The binder covered a largely nonpolar patch on a DsrE family protein from Rhodobacterales, formed by one face of a helix and the neighboring strands, with charged side chains around its rim. All structures and binding outcomes here are predictions from modeled complexes, not measurements.

Target sequence: MSRFLVQIHTGPEDPDKVTLGALIAAEAARAGHAVTLFLAGDGVENLAPGRPATVIGRGTGVLADHLAALGAAGGTICVSRLSLQGRGLDPAILADLGTPAQLATPAMLVALADAADTCLGY

Starting design, a 76-residue minibinder: SAKERLISKIDRLIEAARKGSIRQMADVAVEPIEEPEKYEEAERVISEAIKLVLAGEGKRAARLLESLRRRVAAQQ

A model of the two together, with the target as the first chain:
């Protein structure tokens, strides 16, 4: 078992990148790795109400499905508070996500990156 | 309860901070806080504690978290 940090900075305008990152996070968690999926920057826009079900990649599936699979496999989801604030998104949207998610800070990202064996960015 | 689970999280963060273990800090920090708007101060204080541990100041981080624990325990 190793530690994965998978970051998604890409917004819903590029669903191929987003779904690929989430798919890889879910696959790593299913393989028994400790996985954190960290959404920041434009990546937090993928979490607007109803949006995860509409972010669909070409051959890489649906974002909502990957988030659910990640959570079911014991992975964690972190969402940048600063990125939500900068885009006028209410942190309360995380309660409606259907999968547990933690509001996160730059210090948390640094700690996660410092502890990770593998860092991937999308 | 959400309060009890947050206190448990803070206790484990205190232990990690006393050890100076950023790995343990990160493992605990990613666990979701239920009712995050009610406990927004906890997010900020935990972030400061992480910064202190990264700087080698784990004992200061632990004291900061102990103060947070008392405030959360007193919160409705």
């Amino acid at each position: 078992m190793s530690r994965f940090l998978v970051q998604i900075h890409t917004g819903p305008e590029d669903p191929d990148k987003v779904t690929l990152g989430a798919l890889i996070a879910a696959e790593a968690a299913r393989a028994g790795h400790a996985v954190t999926l960290f959404l920041a920057g434009d990546g937090v826009e993928n979490l607007a109400p109803g949006r995860p079900a509409t972010v669909i990649g070409r051959g890489t599936g649906v974002l909502a499905d990957h988030l659910a699979a990640l959570g079911a496999a014991g992975g964690t989801i972190c969402v940048s508070r600063l990125s939500l604030q900068g885009r006028g998104l209410d942190p309360a949207i995380l309660a409606d996500l259907g999968t547990p998610a933690q509001l996160a800070t730059p210090a948390m990202l640094v700690a996660l990156a410092d502890a990770a064996d593998t860092c991937l960015g999308y | 309860s959400a309060k009890e689970r947050l206190i448990s999280k803070i206790d484990r963060l205190i232990e990690a901070a006393r050890k100076g273990s950023i790995r343990q800090m990160a493992d605990v920090a990613v666990e979701p806080i239920e009712e995050p708007e009610k406990y927004e101060e906890a997010e900020r204080v935990i972030s400061e504690a992480i910064k202190l541990v990264l700087a080698g100041e784990g004992k200061r981080a632990a004291r900061l978290l102990e103060s947070l624990r008392r405030r959360v325990a007193a919160q409705q």

At the start, binder helix 2 lay against target A111, L112 and A115, and its D27 formed a salt bridge with target R3. The following loop reached across the target's strands. Binder helix 4 ran past target T105, A107, M108 and V110, with its E43 paired to target R81. Every mutation below was in the binder and was made on the current lead, the best design up to that step.

## Step 1: E31P, I33V, E37D

The E31P/I33V/E37D variant was predicted to bind less avidly than the starting design. Binder I33 had hydrogen-bonded to target Q102 through the backbone, whereas V33 rested against target L94 and L103. Neither P31 nor D37 held a contact, and the binder loop lost touch with target C78 and P100. These losses may have outweighed any relief from ending the close approach of binder E37 to the similarly charged target D90.

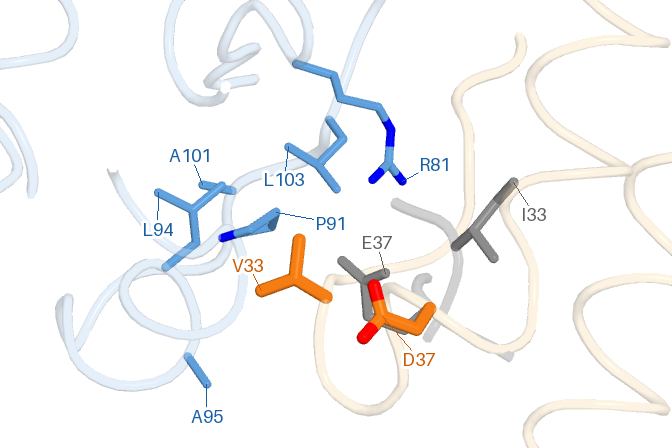
I33V and E37D near target L94 and L103, with the old binder laid onto the new pose; old side chains are gray, new ones orange and target residues blue. Throughout, dashed lines are the polar contacts of just the one model drawn; the discussion ignores those that don't recur across predictions.

## Step 2: E40F, S47Y

For E40F with S47Y, predicted binding was far lower. The small binder S47 had hydrogen-bonded to target T105. Tyrosine bonded to the backbone of target L103 instead and lay against A104 and T105, while binder E43 stopped packing against target R81. Position 40 had no steady contact either way, so bulk at 47 was the likelier cause.

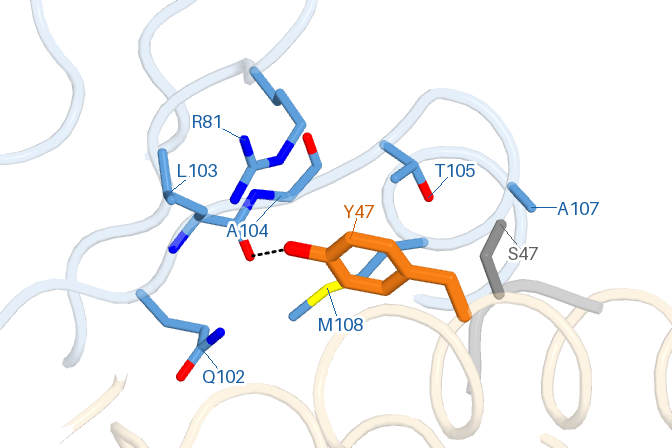
S47Y beside target L103, A104 and T105.

## Step 3: R23Q, A29H, I33H

The modeled effect of R23Q, A29H and I33H on binding was strongly detrimental. In the current lead, these positions met target R3 and A115, M108, and Q102, respectively. The variant could not be placed reliably, leaving its contacts and the cause of the decline unknown.

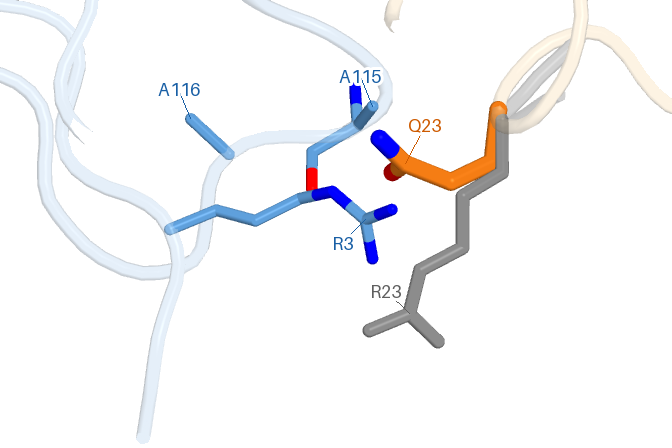
R23Q near target R3 and A115, with the variant laid onto the earlier pose.

## Step 4: E40Q, E43K

With E40Q and E43K, the binder was expected to associate far less readily than the current lead. Binder E43 had formed a salt bridge with target R81, whereas K43 hydrogen-bonded to the backbone of target L103. Target Q102 also switched its hydrogen bond from binder I33 to A29. Since Q40 made no lasting contact, reversing the charge opposite an arginine was the more plausible explanation.

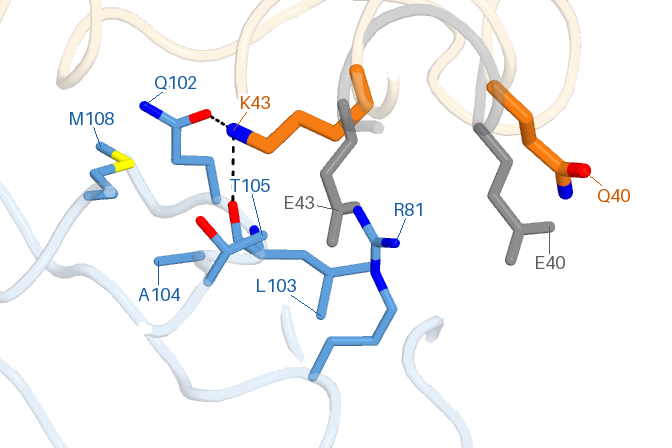
E43K and E40Q with target R81, Q102 and L103.

## Step 5: K9R

The K9R variant was predicted to bind less avidly than the current lead. Both lysine and arginine at this helix 1 position only grazed target Q102, and binder A29 gained a backbone hydrogen bond to that residue. The contacts did not explain the decline.

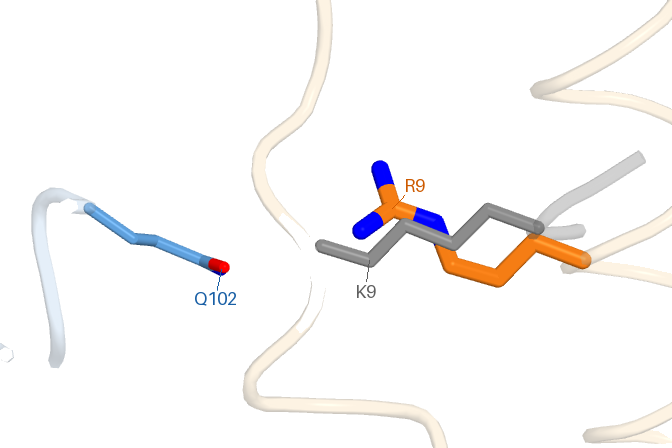
K9R near target Q102.

## Step 6: E37Y, L54M

For E37Y with L54M, computed binding held about steady, and the current lead stayed. Y37 rested on target A92, replacing a glutamate that had sat near target D90. M54 kept leucine's contact with target V110 and also reached A111, while binder K9 gained a hydrogen bond to target Q102. The added contacts brought no clear net benefit.

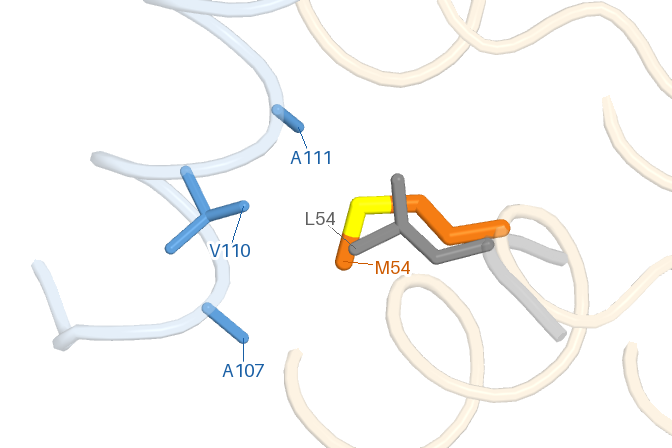
L54M beside target A107, V110 and A111.

## Step 7: I50F

The predicted effect of I50F on binding was detrimental. Isoleucine on binder helix 4 had packed against target A107 and M108; phenylalanine kept A107 but exchanged M108 for A111. Binder A26 lost its own contact with A111, suggesting that the ring crowded the space where the two binder helices met the target.

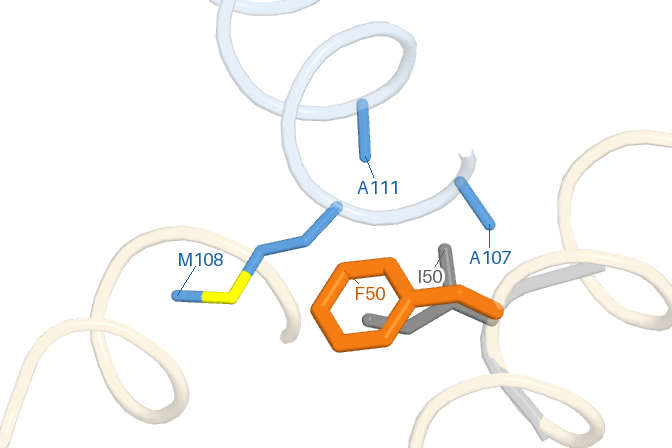
I50F among target A107, M108 and A111.

## Step 8: A26V

The A26V variant was expected to associate more readily and became the current lead. Valine on helix 2 touched the same target residues as alanine, A111 and L112. Elsewhere, binder V30 gained contact with target M108, and binder L54 with A111. A modestly larger hydrophobic side chain probably filled this nonpolar site more snugly.

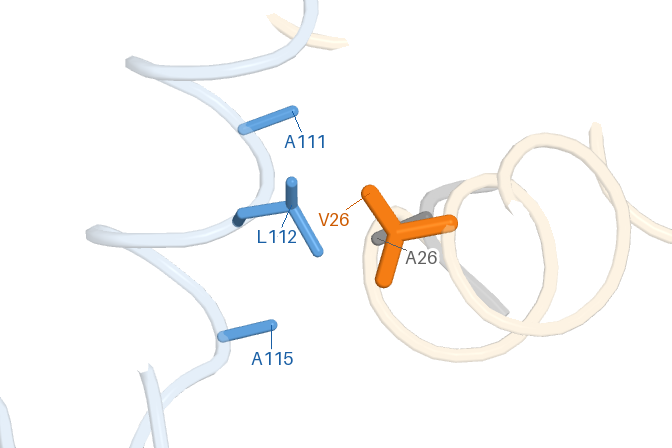
A26V facing target A111, L112 and A115.

## Step 9: I22Y

Adding I22Y gave a variant predicted to bind far less avidly than the current lead. Binder I22 had rested on target A111, whereas tyrosine lay against target D114 and hydrogen-bonded to it. Binder R23 lost a salt bridge to target D117, and binder A29 and V30 both left target M108. Accommodating the ring may have shifted helix 2 and the loop after it.

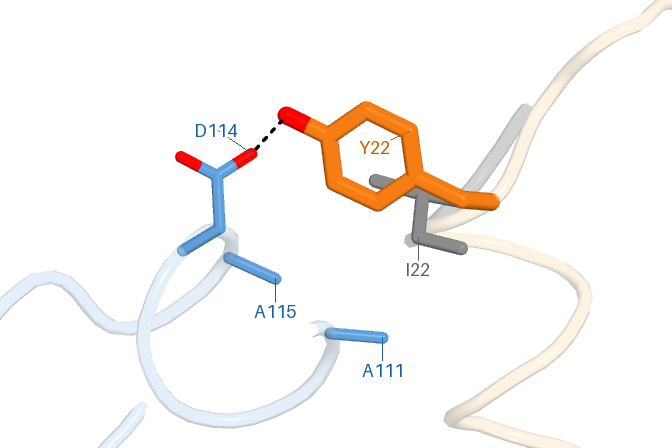
I22Y near target A111, D114 and A115.

## Step 10: V26M, V30A

For V26M with V30A, modeled binding was far lower. Binder V26 had covered target A111 and L112, while V30 had touched target T76, C78, M108 and L112. No dependable pose emerged for the variant. Methionine may have been too long for the site, but its effect could not be separated from that of V30A.

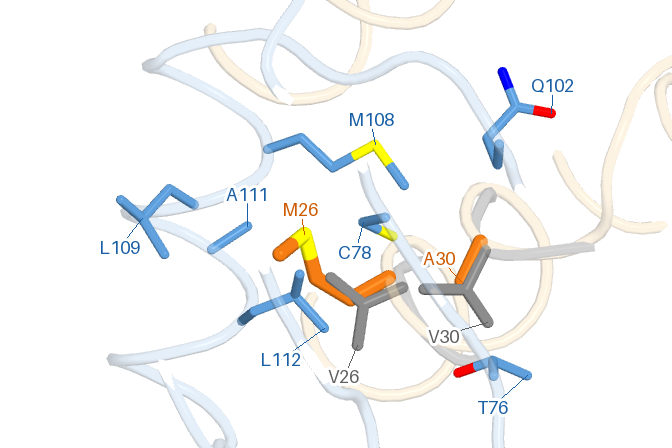
V30A and V26M near target C78, M108 and L112, with the variant laid onto the earlier pose.

## Step 11: D27G, E43K

The computed effect of D27G and E43K on binding was strongly detrimental. The binder's acidic residues had paired with target R3 and R81, respectively. G27 only brushed R3, K43 found no steady partner, and binder V30 slipped off target C78 and M108. Losing salt bridges on both sides of the patch probably contributed.

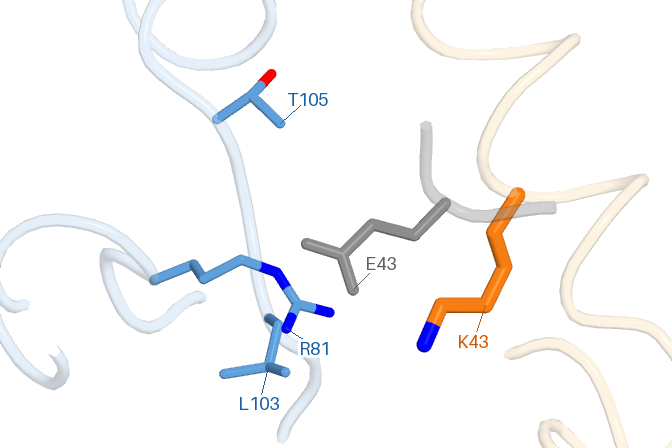
E43K near target R81, L103 and T105.

## Step 12: P32W, S47L, L54E

With P32W, S47L and L54E, the binder was predicted to associate far less readily than the current lead. The original residues had met target P100 and A101, T105, and V110 and A111, respectively; the variant's placement was uncertain. Leucine cannot make serine's side-chain hydrogen bond, and glutamate generally suits nonpolar surfaces poorly, but no single mutation could be blamed.

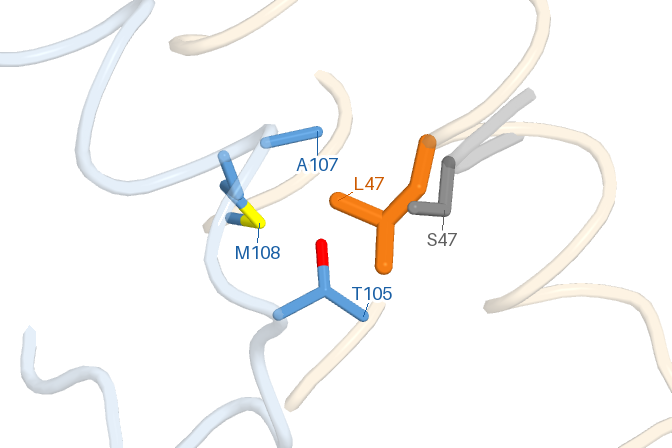
S47L near target T105, A107 and M108, with the variant laid onto the earlier pose.

## Step 13: I22N, E43D

The I22N/E43D variant was expected to bind less avidly than the current lead. N22 retained contact with target A111 and added hydrogen bonds to its backbone and to target D114. D43 kept the salt bridge to target R81 and bonded to Q102, although it no longer packed against R81. Binder R23 also stopped packing against target R3. The new bonds may not have repaid the lost packing and the cost of stripping water from polar groups.

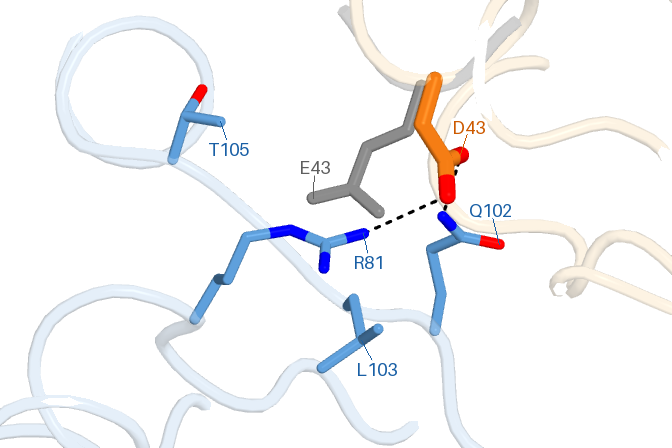
E43D beside target R81 and Q102.

## Step 14: E31M, I50L

For E31M with I50L, predicted binding was higher, and both joined A26V in the current lead. Like the glutamate before it, M31 in the loop only skimmed the target. L50 kept target M108 but not A107. Binder P36 gained contact with target L103 and binder E43 with T105, while binder V30 left M108. A small resettling of the interface may have helped, though neither mutation was tested alone.

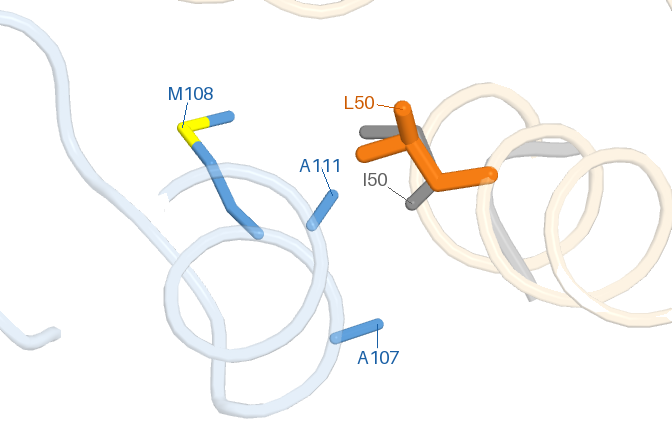
I50L among target A107, M108 and A111.

## Step 15: V30G, P36Y, E40P

The modeled effect of V30G, P36Y and E40P on binding was favorable, and all three were carried forward. G30 gave up valine's packing against target T76, C78 and L112, and binder P32 and I33 released target P100 through Q102. In exchange, binder M31 packed against target L103 and formed a backbone-to-backbone hydrogen bond with it, and binder V26 reached target M108.

Y36 on helix 3 kept proline's contact with L103 and added target R81, while P40 had no steady partner. Glycine's flexibility may have let the loop settle along the target strand, with tyrosine covering the adjacent surface, but the credit belonged to the combination.

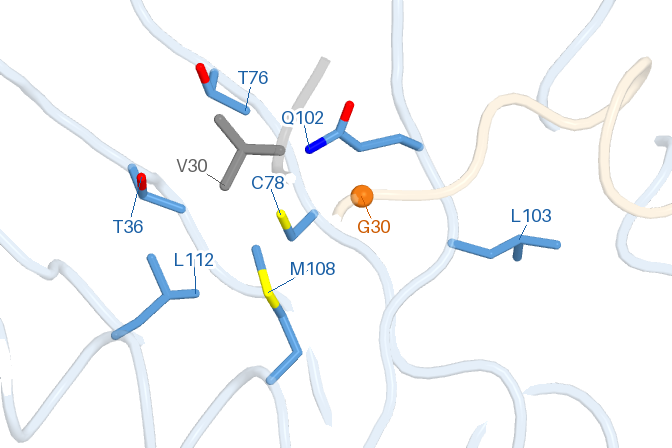
V30G with target T76, C78, L103 and M108.

## Step 16: S47M, L54F

With S47M and L54F, the binder was expected to associate far less readily than the current lead. It adopted a different pose: position 47 moved from target T105 to A107 and M108, and position 54 from target V110, A111 and D114 to R3, L112, A115 and A116. The larger side chains perhaps no longer fitted where helix 4 had lain.

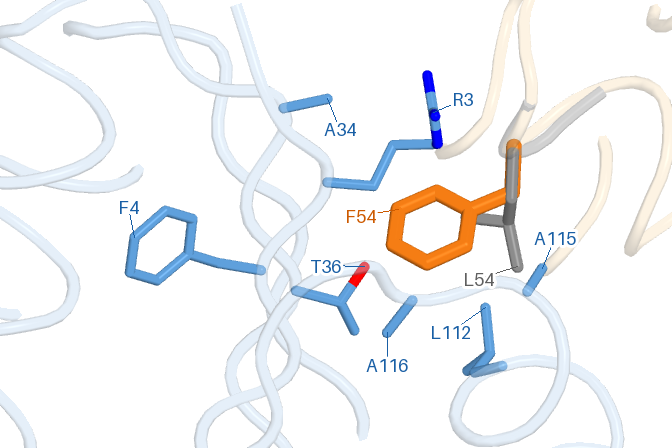
L54F near target R3, L112 and A115, with the old binder laid onto the new pose.

## Step 17: I22N, E37I, E43N

The I22N/E37I/E43N variant was predicted to bind far less avidly than the current lead. N22 again added hydrogen bonds to target A111 and D114, and I37 held no contact. The neutral N43 hydrogen-bonded to target R81 in place of the salt bridge, while binder V26 lost target M108 and binder M31 stopped packing against L103. Hydrogen bonds seemed a poor substitute for charge pairing and nonpolar contact.

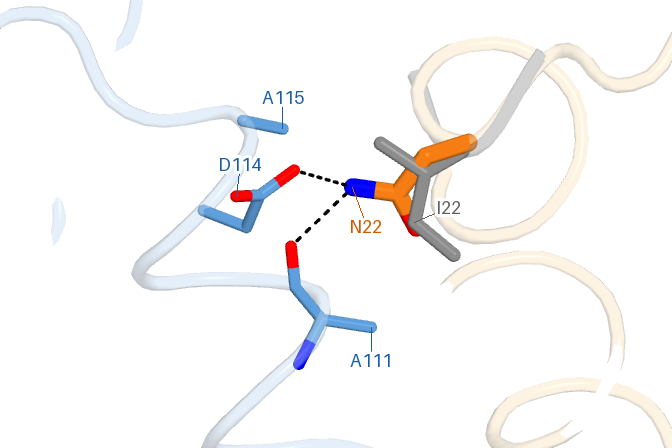
I22N beside target A111, D114 and A115.

## Step 18: R23Y, E43S, L54A

For R23Y, E43S and L54A together, computed binding was far lower. The mutations removed the charges that had paired with target D117 and R81, and shortened the leucine that had covered target V110, A111 and D114. Any of these could have mattered, but the pose was too uncertain to tell.

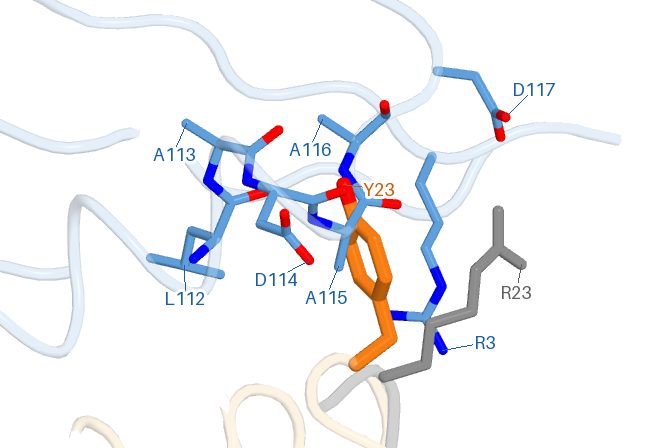
R23Y near target R3 and D117, with the variant laid onto the earlier pose.

## The final design

The best design came from step 15 and carried A26V, V30G, E31M, P36Y, E40P and I50L. Its interface was modeled with confidence, and it was predicted to bind far better than the starting design.

Final sequence: SAKERLISKIDRLIEAARKGSIRQMVDVAGMPIEEYEKYPEAERVISEALKLVLAGEGKRAARLLESLRRRVAAQQ

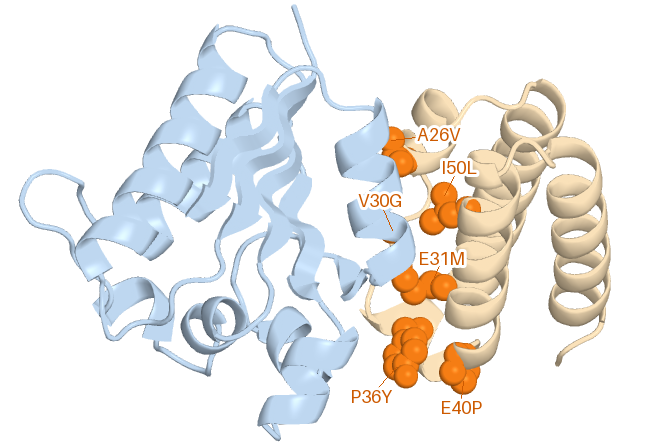
The final complex, with the target pale blue, the binder pale orange and side chains that differ from the start as orange spheres.

## What this target wants from a binder

The predictions favored medium-sized aliphatic side chains against the target helix from A107 to L112, supplied by binder I22, V26, L50 and L54. Valine at 26 was the only gain isolated by a single mutation. Around this core, the favored designs kept binder D27 paired with target R3, E43 with target R81 and R23 with target D117, and a small serine at 47 beside target T105. Binder G30, M31 and Y36 were favored in combination, with M31 and Y36 engaging the target strand at L103.

The predictions argued against aromatic rings at 22 and 50, each tested alone. Variants that enlarged S47 or replaced E43, even with aspartate, also fared worse, though always alongside other mutations. New hydrogen bonds were a poor guide to predicted binding when they came at the expense of core packing or the surrounding salt bridges.